Designing a minibinder against an EthD domain-containing protein

A tyrosine sits on one of the target's helices, offering a binder both a ring to lean on and a hydroxyl to bond with. Around it lies our site, built from helices, loops and strands of an EthD domain-containing protein from the Terrabacteria group.

Here is the target: MYHVVFLVTRRPDMTAEAFADYWIGTHTPFTAVVPGLRAYRCYPAIGPQVGTPAYDGVAVLSFDDEAAYHAGVASAEFAAAIADSPNFQDTAATTSFFAAEHVVV

And here is the starting binder, 84 residues long: MSEEARKKMEALQEYLELILEADEDNVDFASFYVRVITESIIFYVQHHADEFPKEDAEAVIKRGEEILKIIKARYEELKRKKAQ

The predicted pose of the binder on its target:
């Protein structure tokens, strides 16, 4: 499996509640139809545990392999999902990285 | 230049044009989209460097890094105009 992790930052003029409501209720259908996407896991933050978090949520997109990922992000569906992102994200402050999944339990 | 490296260079050029043609209304979309794609191409070539002639891999990575700088500069430029 090939995983991309987005560290999502909310739009500065949105509350955490509005951000989560839009992300989960309105945005997810855009990303869910990206070709080759096997899993789309969303973790809007529900509050800090320790300190002041730099991000407002995590999204994990999972594909079968690197080729599937590249085909997915080249798709019109992915472009549409990115085009929707400014409605709830501070896109300049949102970052991403590729990750290995290790399931311990 | 190998066929795979040429395809990646062409893709980088197409995405560069998207950010260069951006305006104050679409810069958030354009900068984010081009950044995701460009970073993905750089990462792919870095982790598959043995599959490319060394010169080709270096050229693609260098071009991608140049585009990331252009994205940042263009974003800051258009955001400054919008704030005025």
């Amino acid at each position: 499996m090939y995983h991309v992790v987005f560290l999502v930052t909310r739009r500065p003029d949105m509350t955490a509640e509005a951000f989560a409501d839009y992300w989960i209720g309105t945005h997810t259908p855009f990303t869910a139809v990206v070709p080759g996407l096997r899993a789309y896991r969303c973790y809007p933050a529900i509050g800090p545990q320790v300190g002041t978090p730099a991000y407002d949520g995590v999204a994990v997109l999972s594909f079968d392999d690197e080729a599937a990922y590249h085909a997915g992000v080249a798709s019109a569906e992915f472009a549409a999902a990115i085009a929707d992102s400014p409605n709830f994200q501070d896109t300049a402050a949102t970052t991403s990285f590729f990750a290995a999944e290790h399931v311990v339990v | 230049m190998s066929e795979e490296a040429r395809k990646k260079m062409e893709a980088l050029q197409e995405y560069l044009e998207l950010i260069l043609e951006a305006d104050e209304d679409n810069v958030d979309f354009a900068s984010f989209y081009v950044r995701v794609i460009t970073e993905s191409i750089i990462f792919y070539v870095q982790h598959h460097a043995d599959e490319f002639p060394k010169e080709d891999a270096e050229a693609v990575i260098k071009r991608g890094e140049e585009i990331l700088k252009i994205i940042k500069a263009r974003y800051e430029e258009l955001k400054r105009k919008k704030a005025q």

That tyrosine is the target's Y69, and the binder meets the site mainly with its second helix. Each trial makes one substitution in the binder and compares it with the baseline, the best design so far. All structures and binding effects come from a model, so experiments might tell a different story.

Trial 1. We begin with V36S, in the binder's second helix, where valine rests against the target's F78. Predicted affinity falls sharply, and the model finds no reliable binding arrangement. Serine is smaller and polar, so it probably cannot replace the valine's close, nonpolar fit against that ring.

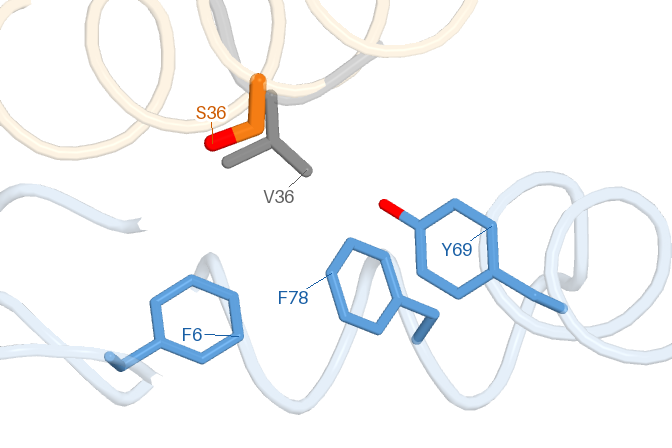
V36S laid onto the earlier design's pose near target F6, Y69 and F78, with the old side chain gray, the new one orange and target residues blue. These views use one predicted model apiece and draw its polar contacts as dashes; the text follows the consensus of the predictions, so the two can differ.

Trial 2. Next door, R35Y replaces an arginine that hydrogen-bonds to the backbone of target T91 and T94. The modelled interaction gets much weaker, with no dependable pose. Arginine carries several hydrogen-bond donors on a flexible arm, which a rigid tyrosine is unlikely to imitate.

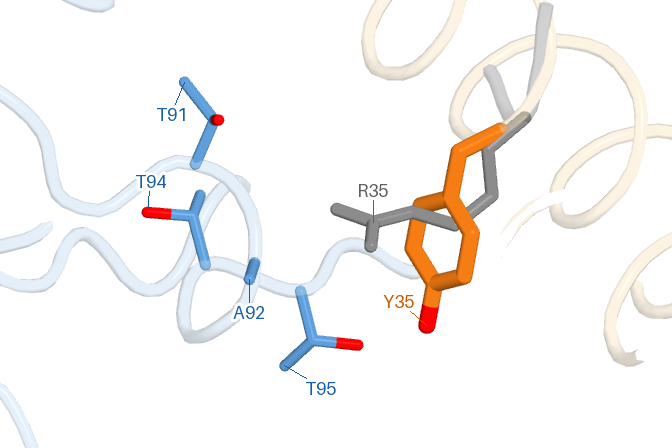
R35Y beside target T91, A92, T94 and T95.

Trial 3. The binder's I37 lies against target V73, and I37F puts a ring there. Down goes predicted affinity, a long way, and the binder's placement becomes uncertain. The ring may be too broad for this spot beside the target's helix.

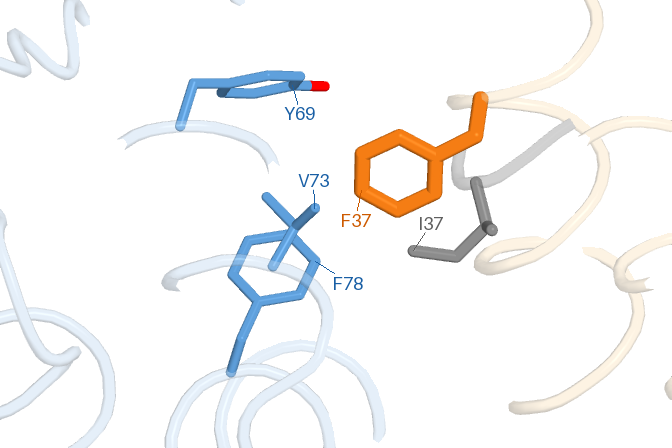
I37F with target Y69, V73 and F78.

Trial 4. Y33F removes the hydroxyl from a binder ring that contacts target F78, A79 and I82. Predicted affinity holds about level, and the baseline stays. Phenylalanine keeps the same partners, suggesting that the ring does the work on this nonpolar patch.

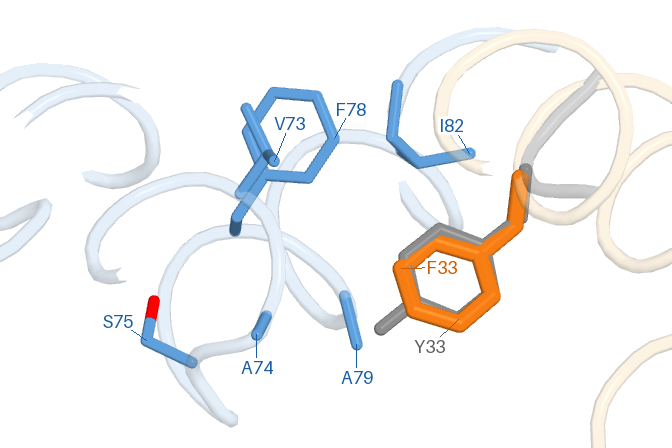
Y33F among target V73, A74, S75, F78, A79 and I82.

Trial 5. Farther along the helix, F43 meets F98 on a target strand, and we try F43L. The modelled interaction gets weaker. Leucine still reaches F98, but binder F32 loses target F6, and binder S40 loses its hydrogen bond to Y69. Perhaps the full aromatic ring helps seat the whole helix.

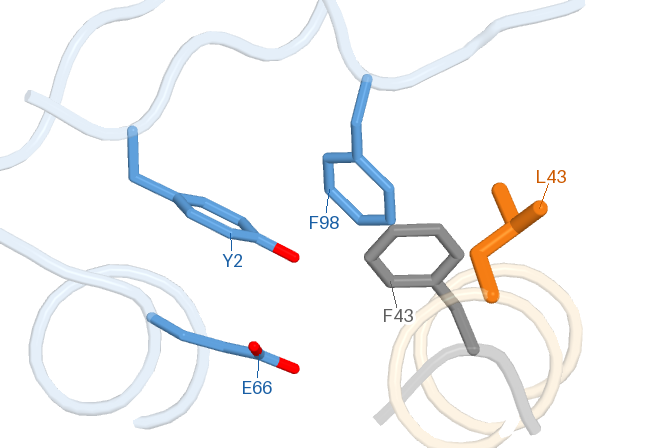
F43L near target Y2, E66 and F98.

Trial 6. I71E takes us to the binder's third helix, to an isoleucine with no lasting target contact. The result is a steep fall in predicted affinity and no trustworthy pose. Interface contacts do not explain this, though a charge might disrupt the packing of the binder's own helices.

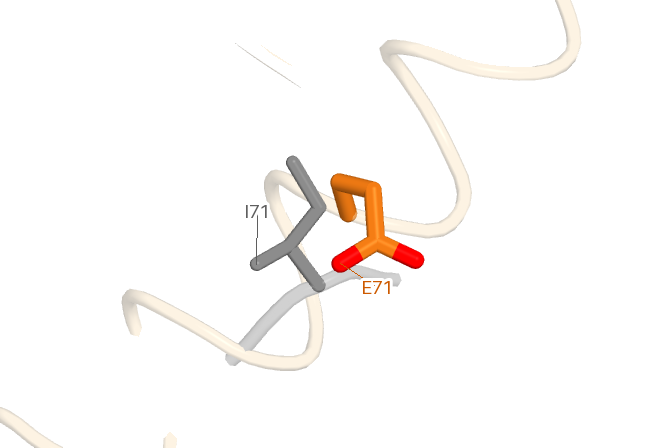
I71E, with no target residue close enough to be drawn.

Trial 7. Now S40D, at the binder serine that touches target Y69 and hydrogen-bonds to it. The modelled interaction is essentially unchanged, so we keep serine. Aspartate still touches Y69, adds contact with target F98 and bonds to target H70 instead. The gains and losses may simply cancel.

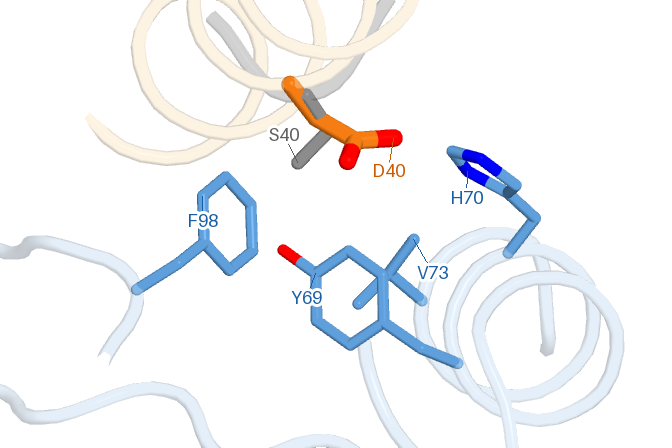
S40D with target Y69, H70, V73 and F98.

Trial 8. We return to the binder valine facing target F78 with V36Y. Predicted affinity drops heavily, and no convincing complex emerges. Tyrosine likely crowds a space that valine already fills, so extra bulk serves no better than serine did.

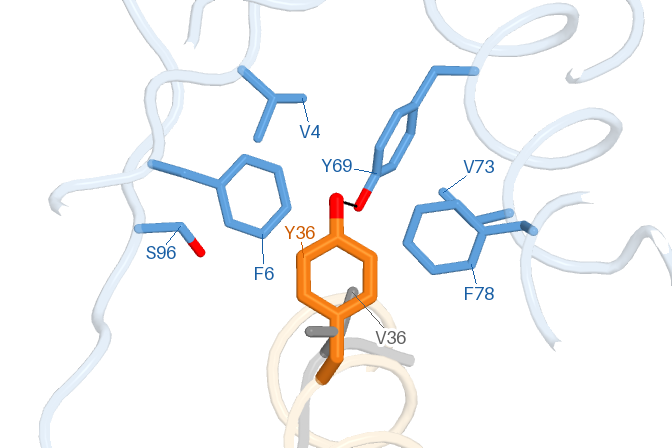
V36Y amid target V4, F6, Y69, V73, F78 and S96.

Trial 9. Near the start of the second helix, D28 sits against target P86, and the substitution is D28Y. The modelled interaction becomes far weaker, leaving the pose in doubt. Rings often pair well with proline, but this one may lack room, or the aspartate may help stabilize the beginning of its helix.

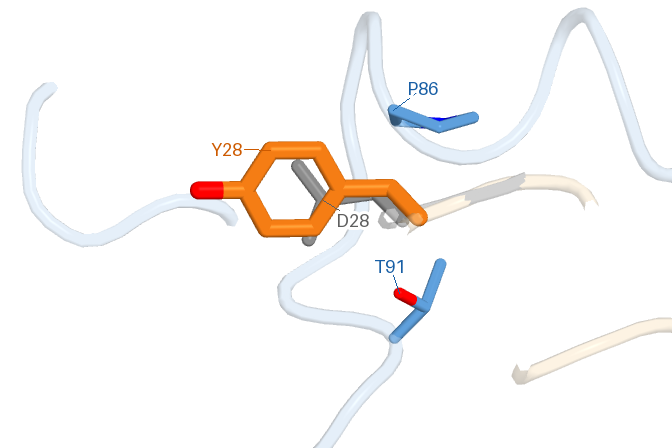
D28Y beside target P86 and T91.

Trial 10. R35D reverses the charge of the binder arginine that bonds to the backbone at target T91 and T94. A large loss of predicted affinity follows, without a settled pose. Aspartate is short and cannot donate to backbone carbonyls. As with tyrosine, arginine's reach and donors seem to be what is missing.

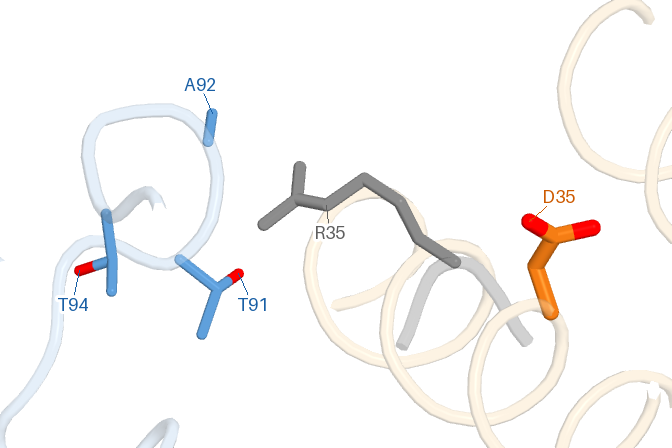
R35D with target T91, A92 and T94.

Trial 11. The binder's F32 nestles among target F6, I82, S85, T91 and T94, and F32N exchanges it for a small amide. Predicted affinity plunges, and the model cannot place the binder with confidence. Asparagine presumably leaves much of this pocket empty and brings polarity against its nonpolar parts.

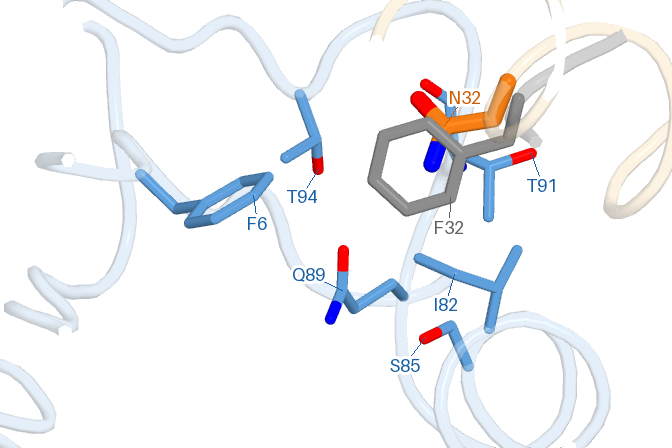
F32N laid onto the earlier design's pose, with target F6, I82, S85, Q89, T91 and T94.

Trial 12. V36A trims the binder's contact with target F78 to a methyl group. The modelled interaction weakens greatly, and no reliable pose remains. Alanine is nonpolar and favors helices, so taken with serine and tyrosine, it points to a need for valine's particular size and shape.

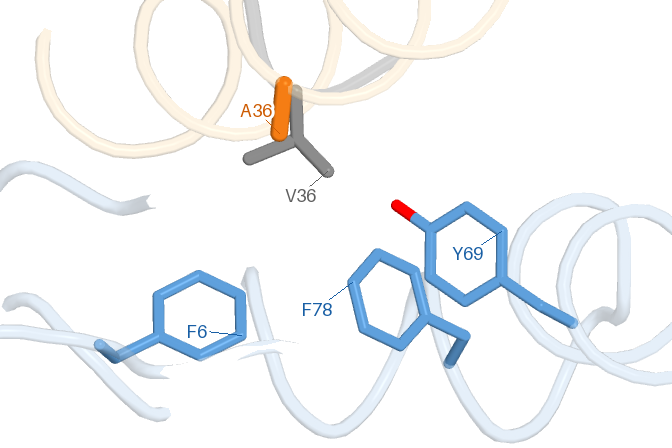
V36A laid onto the earlier design's pose, near target F6, Y69 and F78.

Trial 13. Toward the far end of the second helix, H47 makes no consistent target contact, and we try H47R. Predicted affinity rises, and this becomes the baseline. The arginine lies against target E66 and forms a salt bridge with it, while binder Y44 loses its contact with E66. A long, positive side chain reaching an acid probably more than repays that loss.

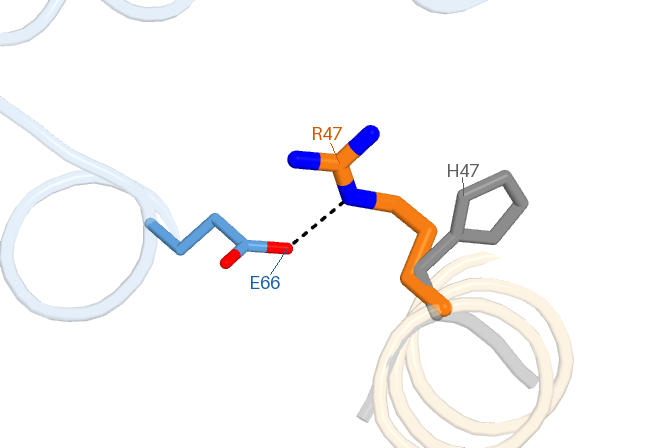
H47R beside target E66.

Trial 14. F32H puts a different ring in the pocket lined by target F6, I82, S85, T91 and T94. Predicted affinity falls a long way, and the binding arrangement is unresolved. Histidine, like asparagine, is smaller and more polar than phenylalanine, so aromatic character alone appears insufficient.

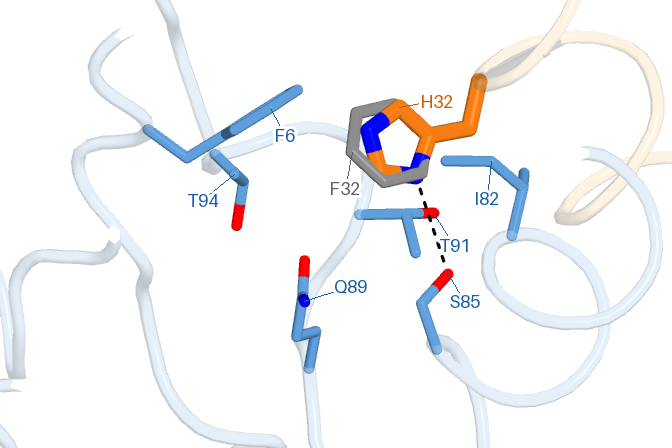
F32H among target F6, I82, S85, Q89, T91 and T94.

Trial 15. In the binder's first helix, K8L changes a lysine that has no persistent contact with the target. The modelled interaction gets stronger, and L8 joins R47 in the baseline. Leucine makes no regular contact either, so the interface offers no explanation. It may steady the binder's own fold.

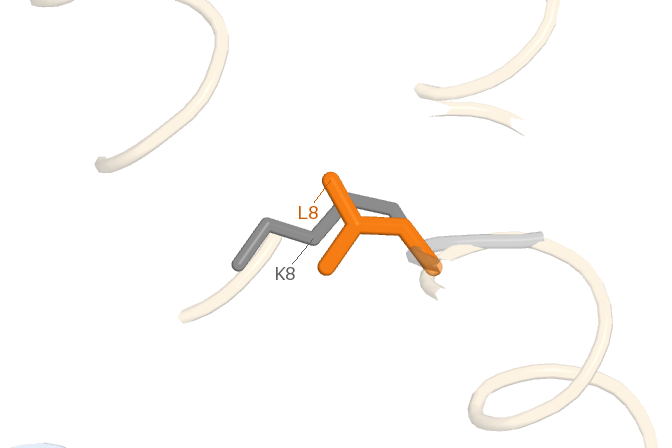
K8L, with no target residue near enough to be shown.

Trial 16. Y44Q replaces a binder tyrosine that leans on target H70 and originally touched E66 too. Up goes predicted affinity, and we carry Q44 forward with L8 and R47. Glutamine keeps the H70 contact and adds a hydrogen bond to it. A flexible amide seems to suit this polar end of the site better than a bulky ring.

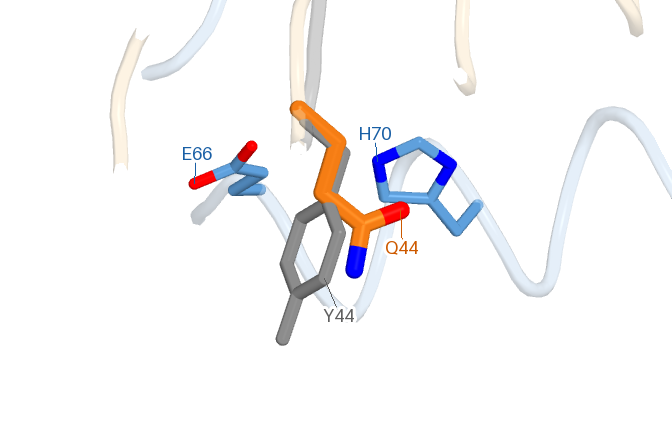
Y44Q with target E66 and H70.

Trial 17. I37Q brings an amide to the binder position that rests on target V73. There is little change in the modelled interaction, and isoleucine stays. Glutamine preserves the contact and hydrogen-bonds to the V73 backbone. Since it is tolerated where phenylalanine is not, shape probably matters more here than polarity.

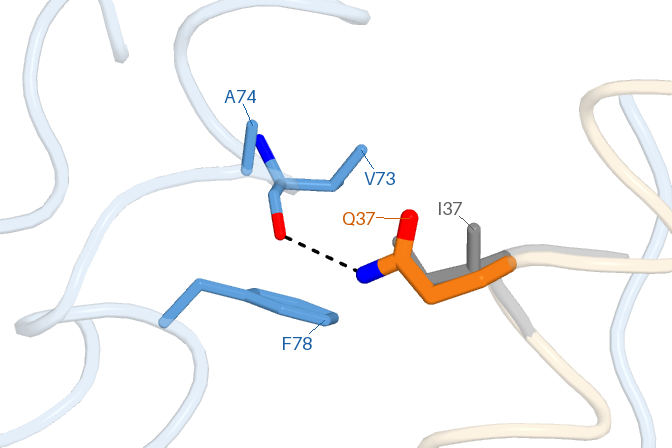
I37Q near target V73, A74 and F78.

Trial 18. With S40N, we again replace the binder serine bonded to target Y69. Predicted affinity falls steeply. Asparagine touches target Y69 and F98 and bonds to H70, just as aspartate did, so the contacts do not account for the difference. Charge could matter, but aspartate was tried on an earlier baseline, which clouds the comparison.

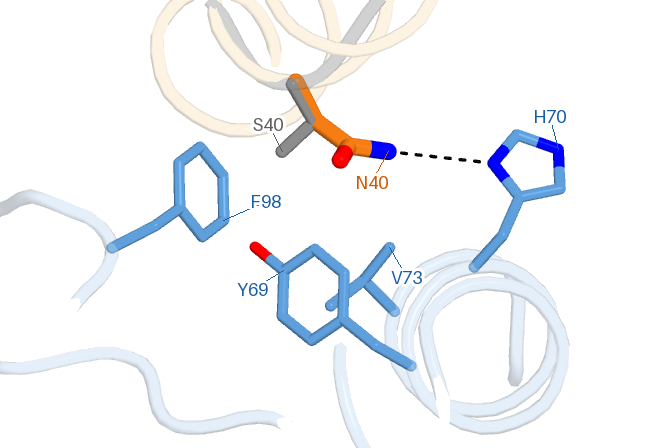
S40N with target Y69, H70, V73 and F98.

Trial 19. F43K puts lysine in place of the binder ring that meets target F98. The modelled interaction gets far weaker, and no credible pose is found. Leucine at least offered a nonpolar surface, whereas lysine likely gives up the ring's packing and also brings a charge against it.

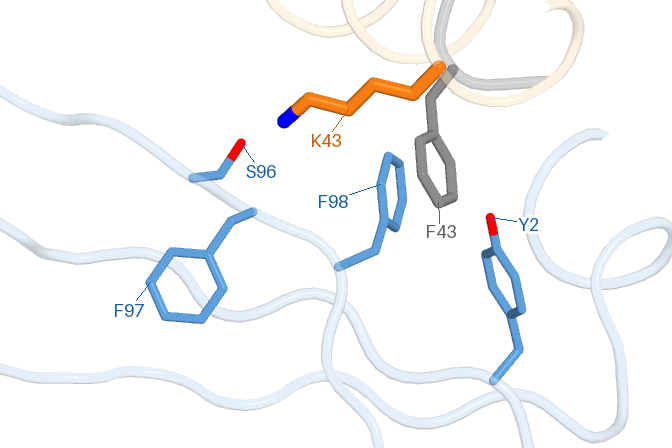
F43K laid onto the earlier design's pose, near target Y2, S96, F97 and F98.

The best design overall comes from trial 16 and carries K8L, Y44Q and H47R. Its predicted affinity is far above that of the start, and its modelled interface is well defined.

Here is its sequence: MSEEARKLMEALQEYLELILEADEDNVDFASFYVRVITESIIFQVQRHADEFPKEDAEAVIKRGEEILKIIKARYEELKRKKAQ

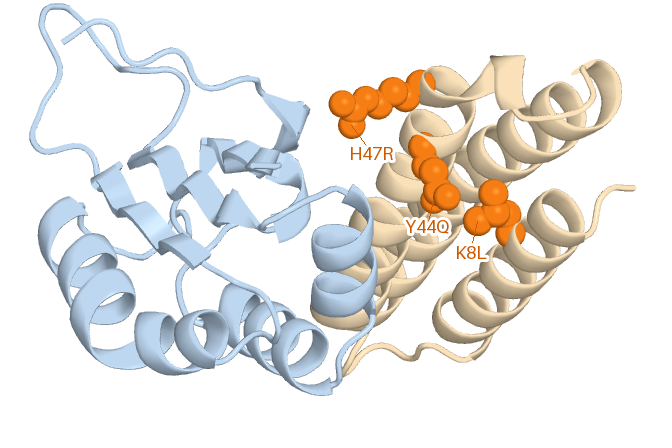
The whole final complex, with the target pale blue, the binder pale orange and the side chains that differ from the start as orange spheres.

So what does this target want? The predictions favor a closely fitted nonpolar core on the binder's second helix: F32 in the pocket by target F6 and I82, V36 against target F78, and F43 against target F98. Binder position 33 accepts tyrosine or phenylalanine, and position 37 accepts isoleucine or glutamine.

Around that core, they favor specific polar partners. The binder's R35 reaches the target backbone at T91 and T94, Q44 bonds to target H70, and R47 pairs with target E66. Binder position 40 takes serine, bonded to target Y69, or aspartate. The binder's F29, H48 and Y75 also touch the target but remain untested, while L8 seems to help indirectly.

On the binder, the predictions argue against smaller or more polar side chains at 32 and 43, shrinking or enlarging V36, replacing R35, the rings tried at 28 and 37, asparagine at 40 and glutamate at 71. They favor preserving the fitted core and adding polar contacts at its edge.